Side-chain requirements for a minibinder against a bacterial CheW-like domain

The target, a bacterial CheW-like domain-containing protein, has the sequence MAVHEPEARQSYLVFACGSSWYAVPADSAAEVVTFPELTRVPGAPAHLLGVFAHRGEVIPVVDMGLLVGGASQSSRRAVLVRLPRGTLALTATTVAGVSPVTGALEPLGSAGVQVHLRGPAKSGPRDVAVIDPEGLFDHLSQGA

The starting design is a 63-residue minibinder with the sequence MSKKRKLKMSEKEILEKIEKYLKNPELLIEMLKNAEDPKAKEEFLIMLEEQVEKQEKEEKEKQ

The predicted pose of the binder on its target:
């Protein structure tokens, strides 16, 4: 079957941080949590708020607002994104649930974190940026 | 819990056990490599040590 539109079977967990909407592949989205007090990471970029222990993992919490060059949203909630190499927590102010996403899914920029965000894309009436979780993990692993 | 804890392991030992027992070893190692504040680095190392010890104990209890 042709790939002229995103497949109806591919589902995403859709969430917001502030006024910006994001989508992660549903098969990578493990759960939504309220994270506890974080342990600071010395020398880390501002968008890496800290880490917490969860089910035998040390999970970094990424402020999505700060990550994309915007304002911090002071959320204690996060979407956990599970990857073979580990789990990331992405801050969320609103979680909309699982739905299909349609769009071009091309990198939103040519450098930095924008290489790992895809679009233009929609979840129903919402404009969303589709996160490439492996790319985001690589970005963070290189000190960014 | 809220009590101050001292490190039992050296940084080298912690790094070796992160790779054996924890996920995210690359990211955690990078965070440690960039740590310059000795007090904050010690706090981070203490947390990592606790998680390694917990996973090590759980592996023993599977017998």
């Amino acid at each position: 079957m042709a790939v002229h539109e995103p497949e109806a079977r591919q589902s995403y967990l859709v969430f917001a941080c502030g006024s910006s909407w994001y989508a992660v592949p549903a098969d990578s989205a493990a759960e939504v949590v309220t994270f506890p007090e974080l342990t600071r990471v010395p020398g880390a970029p501002a968008h890496l708020l800290g880490v917490f222990a969860h089910r035998g993992e040390v999970i970094p919490v990424v402020d999505m607002g700060l990550l994309v060059g915007g304002a911090s949203q002071s959320s204690r909630r996060a979407v956990l994104v599970r990857l073979p190499r580990g789990t990331l927590a992405l801050t969320a102010t609103t979680v909309a649930g699982v739905s299909p996403v349609t769009g071009a899914l091309e990198p939103l920029g040519s450098a930095g974190v924008q290489v790992h965000l895809r679009g233009p894309a929609k979840s129903g009436p919402r404009d969303v940026a589709v996160i490439d979780p492996e790319g985001l993990f690589d970005h963070l692993s290189q000190g960014a | 819990m809220s009590k101050k804890r001292k490190l039992k392991m050296s940084e080298k030992e912690i790094l070796e056990k992160i790779e054996k027992y924890l996920k995210n070893p690359e990211l955690l190692i990078e965070m440690l490599k960039n740590a310059e504040d000795p007090k904050a680095k010690e706090e981070f190392l203490i947390m990592l040590e606790e998680q390694v010890e917990k996973q090590e104990k759980e592996e023993k209890e599977k017998q």

The site on the target comprises strand residues V51, F52, A53, E57, V58 and P60, a loop running from T39 to P45, a helical stretch containing F137, L140 and S141, and a loop around R85. The starting binder meets it mainly with its second helix (L27, L28, M31) and third helix (F44, M47, L48, Q51). All structures and binding outcomes described here are computational estimates, and none has been measured.

Each round mutates the parent, the best design so far, and is compared with it. Mutations always refer to the binder, and because they come in groups, their individual effects can only be inferred.

1. N34Y with M47F is predicted to strengthen binding greatly. In the second helix, N34 only grazes the target, whereas Y34 lies against target V41, G43, A44, P45 and G143 and hydrogen-bonds to the L140 backbone. F47 keeps the methionine's target partners, T39, V51, F52, A53 and V58, but offers this largely nonpolar patch a rigid ring. Either aromatic could account for the gain, and both are carried forward.

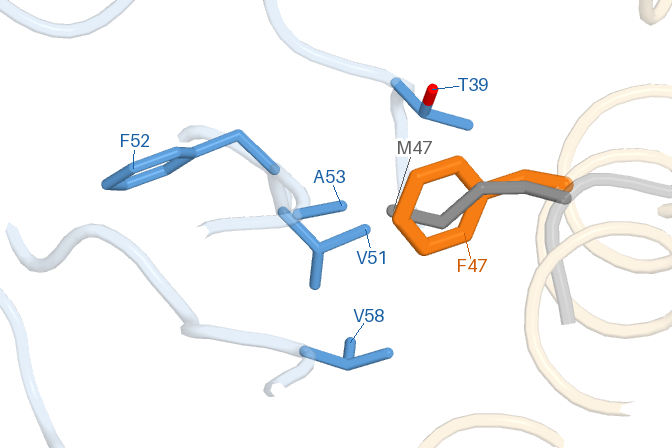
M47F beside target T39, V51, F52, A53 and V58, with the old side chain gray, the new one orange and target residues blue. Dashes in these pictures mark polar contacts in a single prediction; a bond that most other predictions lack is treated as absent in the text.

2. E30L, Y34F and Q55D come out far behind in the prediction. Lacking the hydroxyl, F34 loses the hydrogen bond to target L140 and merely brushes G43, suggesting that the polar tip helps seat the ring. L30 gains contact with target S141, while position 55 stays peripheral.

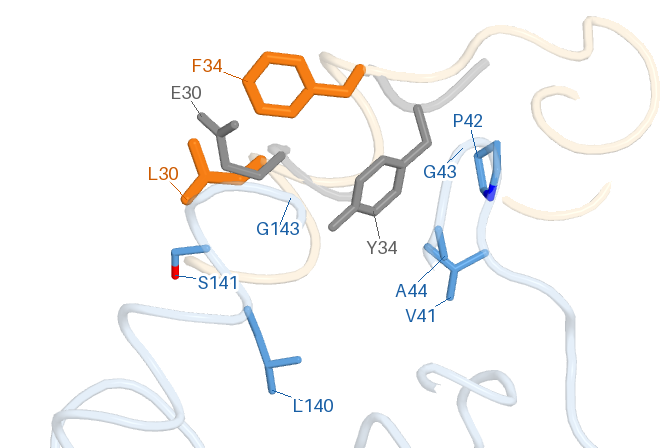
Y34F and E30L near target V41, P42, G43, A44, L140, S141 and G143.

3. A40N with F44H is predicted to impair binding severely. No reliable pose emerges, so the new contacts are unknown. In the parent's third helix, F44 covers target V41, P42 and V51, a hydrophobic surface that may suit the more polar histidine poorly.

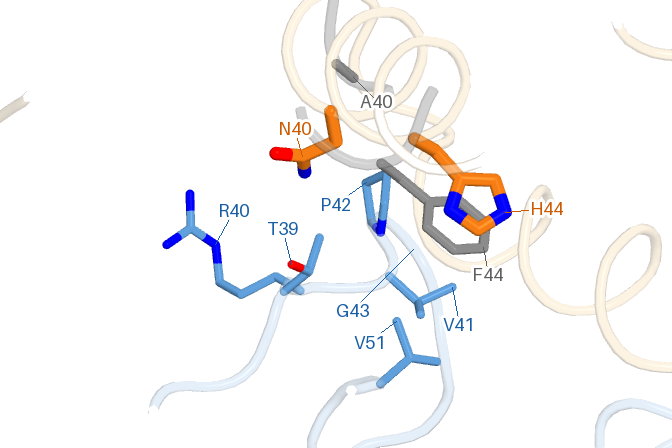
F44H and A40N, overlaid on the parent's pose, near target T39 to G43 and V51.

4. The variant carrying A40W, F47Y and Q51L is expected to be a much weaker binder, and it cannot be placed with confidence. A bulky tryptophan near target P42 or a hydroxyl in the patch around target V51 could be responsible, as could the change from binder Q51, which touches target V58.

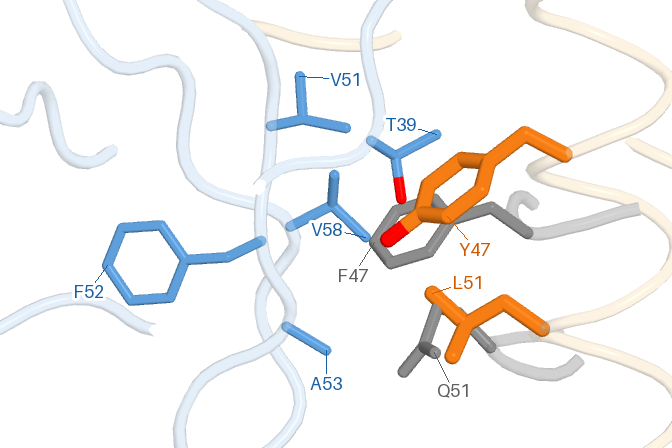
F47Y and Q51L with target T39, V51, F52, A53 and V58.

5. P25Q and M31I are predicted to weaken binding sharply. Position 25 makes no lasting contact with either residue. M31 reaches target V41, L48, V51 and P60, but the shorter, branched isoleucine retains only V41 and L48, so this hollow probably needs methionine's reach.

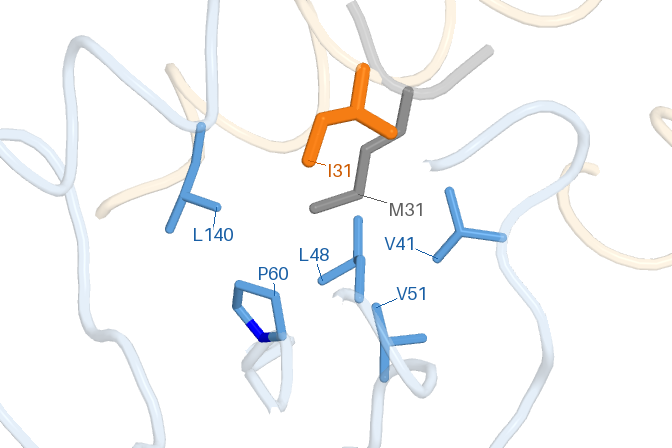
M31I among target V41, L48, V51, P60 and L140.

6. A35Q with F44L falls far behind the parent in the prediction. The loop residue Q35 adds a hydrogen bond to the target P42 backbone, but L44 only skims the surface that phenylalanine covered. Binder Y34 also loses target V41 and its bond to L140, so the new bond may come at the expense of neighboring contacts.

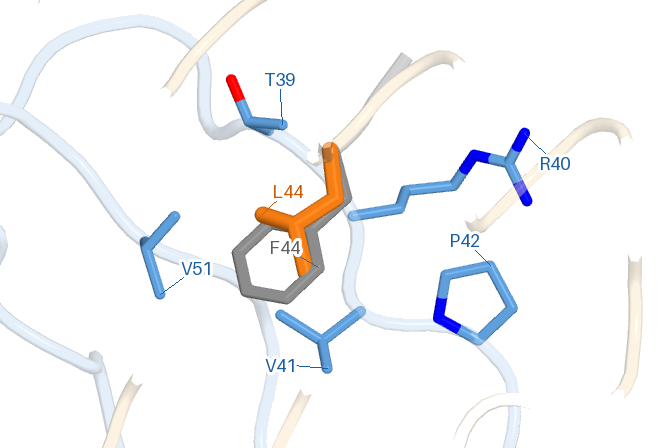
F44L beside target T39, R40, V41, P42 and V51.

7. L28F, F44L and Q51A together are predicted to impair binding greatly. The complex has no dependable pose from which to read a cause. Binder L28 and Q51 both rest on target V58 in the parent, and enlarging one while truncating the other might upset that fit.

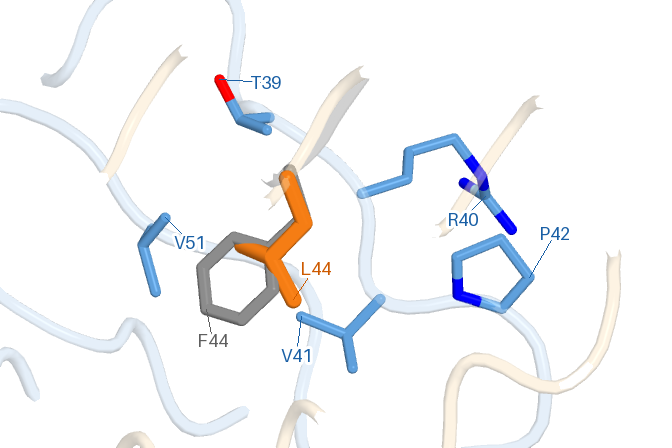
F44L shown with target T39 to P42 and V51.

8. K41R, F47M and Q55R yield what is expected to be a far weaker binder. Binder R41 loses the lysine's contact with target P42, and M47 gives up target T39, although binder R55 now reaches target G56. Y34 exchanges its bond to target L140 for one to G143. The result is consistent with phenylalanine contributing to the gain in round 1.

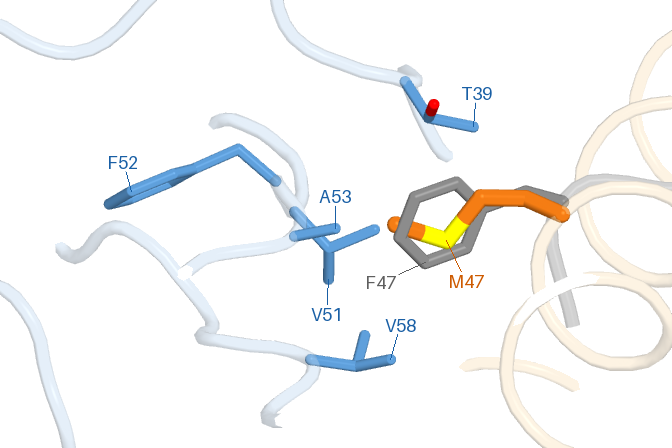
F47M against target T39, V51, F52, A53 and V58.

9. K23I, K41Y and E43Q are predicted to weaken binding substantially. The loop residue I23 removes a positive charge near target R82 and forms a backbone hydrogen bond with target G56, both apparently favorable. However, Y41 scarcely meets target P42, Q43 loses the salt bridge to target R40, and binder F44 and F47 slip from target V51 and A53, respectively.

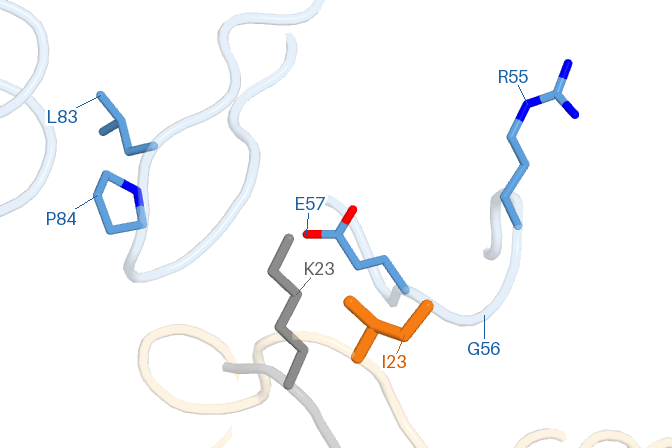
K23I near target R55, G56, E57, L83 and P84.

10. L28F with E43Q comes out behind in the prediction. The salt bridge to target R40 again disappears. F28 extends from target V58 onto V51, while binder M31 loses target V51 and P60, as though the ring crowds its neighbor out.

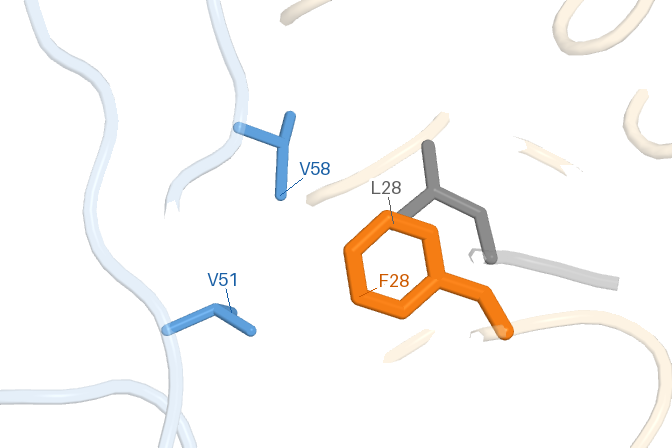
F28 and the leucine it replaces, beside target V51 and V58.

11. A40R and F47Y are predicted to impair binding. The new arginine leans on target P42, but Y47 loses the phenylalanine's contacts with target F52 and A53. A hydroxyl may be awkward to accommodate against this strand.

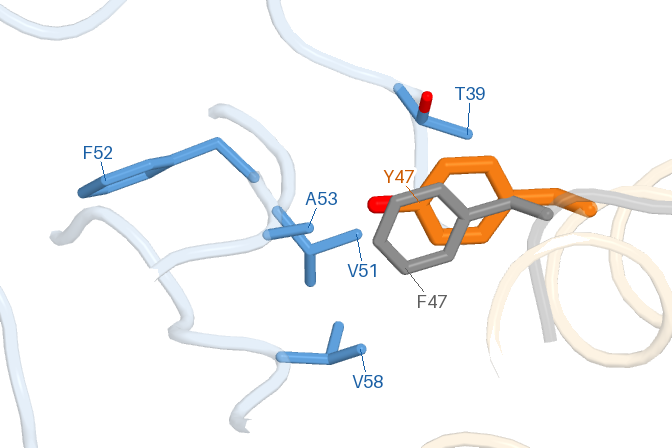
F47Y beside target T39, V51, F52, A53 and V58.

12. E30Q with F44Y leaves predicted binding essentially unchanged, and the parent is retained. Q30 contacts target G143, and Y44 keeps target V41 and V51 but not P42. Y34 loses its bond to target L140, so that bond is either dispensable here or offset by gains such as a backbone bond between binder N24 and target R85.

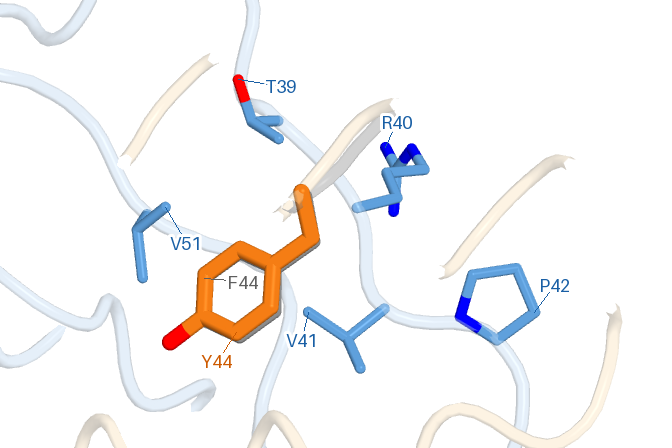
F44Y near target T39, R40, V41, P42 and V51.

13. With E36P and Q51I, the design is expected to be a weaker binder. P36 meets target P42, but binder A35 and K41 lose it. I51 makes only glancing contact with target V58 and A53, so the added hydrophobicity seems to go unused.

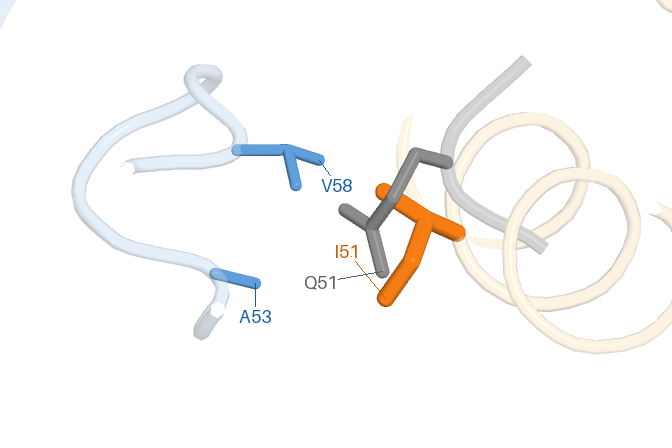
Q51I beside target A53 and V58.

14. K23P, E43A and F44L are predicted to improve binding, and this variant becomes the parent. P23 keeps contact with target E57 while removing the like charge near R82. L44 settles on target T39 and V41, and binder L48 regains target V58. A43 forfeits the salt bridge to target R40, which is evidently not essential. Since F44L also appears in the setbacks of rounds 6 and 7, its value may depend on the accompanying mutations.

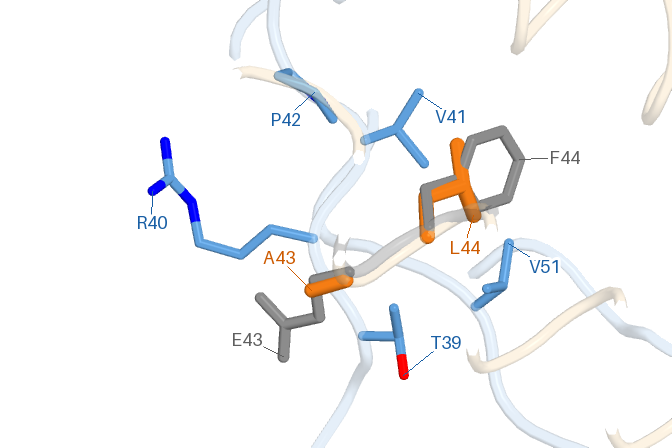
F44L and E43A near target T39, R40, V41, P42 and V51.

15. P23I with L28I comes out ahead in the prediction, and both are carried forward. Unlike proline, isoleucine has a backbone NH to donate, and I23 forms a backbone hydrogen bond with target G56 while contacting G56 and E57. I28 stays on target V58, and binder N24 gains a hydrogen bond to target E57. I23 makes the same contacts in round 9, which suggests that the other mutations drive that loss.

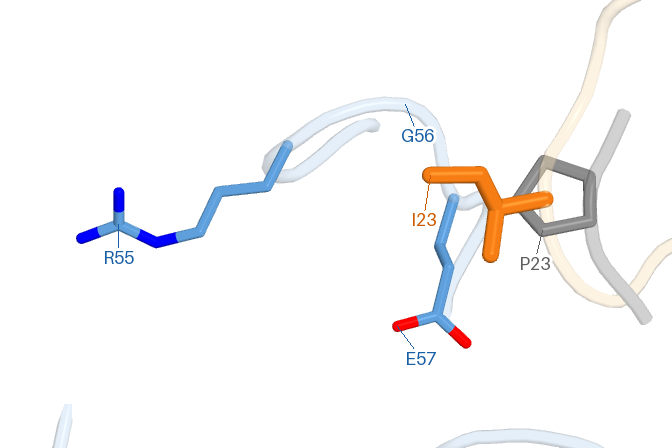
P23I alongside target R55, G56 and E57.

16. A40M and F47I are predicted to weaken binding greatly. The binder shifts position, with M40 reaching target P42, G43 and A44, while I47 retains only target T39 and V51. The salt bridge from binder E26 to target R85 also breaks. Isoleucine may be too short to span the patch that phenylalanine fills.

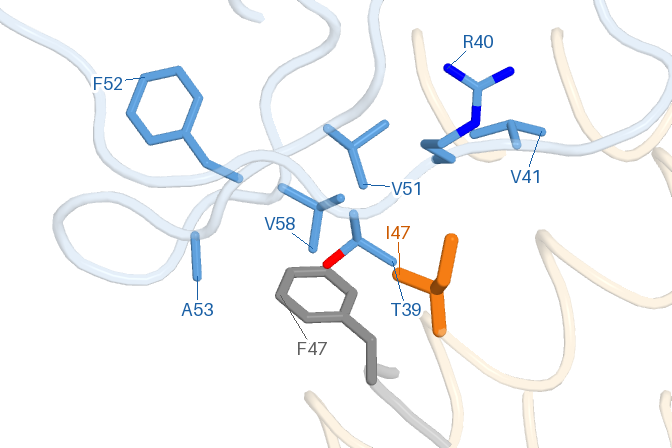
F47I with target T39, R40, V41, V51, F52, A53 and V58.

17. E26M with Q55F is expected to give a much weaker binder, for which no trustworthy pose is found. Methionine cannot replace the salt bridge between E26 and target R85, a plausible cause, although the new phenylalanine at the edge of the interface may also contribute.

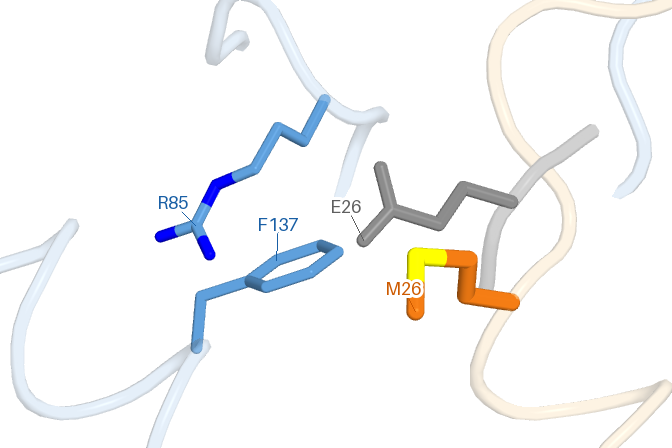
E26M near target R85 and F137.

The best design overall is that of round 15, which carries K23I, L28I, N34Y, E43A, F44L and M47F. It comes out far ahead of the starting design in the prediction, with a confidently modelled interface, and its sequence is MSKKRKLKMSEKEILEKIEKYLINPELIIEMLKYAEDPKAKEALLIFLEEQVEKQEKEEKEKQ

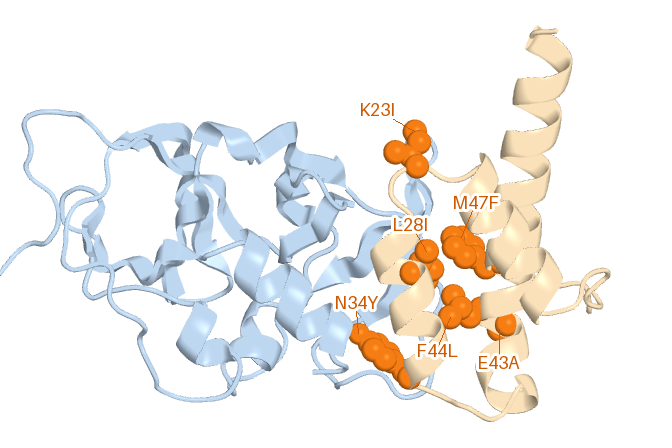
The final complex, with the target pale blue, the binder pale orange and side chains that differ from the start as orange spheres.

Against this target, the predictions favor a hydrophobic center with well-placed polar contacts at its rim. The center calls for phenylalanine at binder position 47 over the target's V51 to A53 strand, methionine at 31 reaching target V51 and P60, and an aliphatic residue at 28 on target V58. Binder L27, never varied, covers target P60 and F137, and position 44 accepts leucine, phenylalanine or tyrosine in suitable contexts. At the rim, the predictions favor tyrosine at 34 between the target's V41 loop and L140, an uncharged residue at 23 able to pair with the target G56 backbone, and glutamate at 26 facing target R85.

With the caveat that no mutation is tested alone, the predictions argue against shortening M31, replacing F47, removing the hydroxyl of Y34, placing a ring at 28 or histidine at 44, and enlarging binder A35 or A40 beside target P42.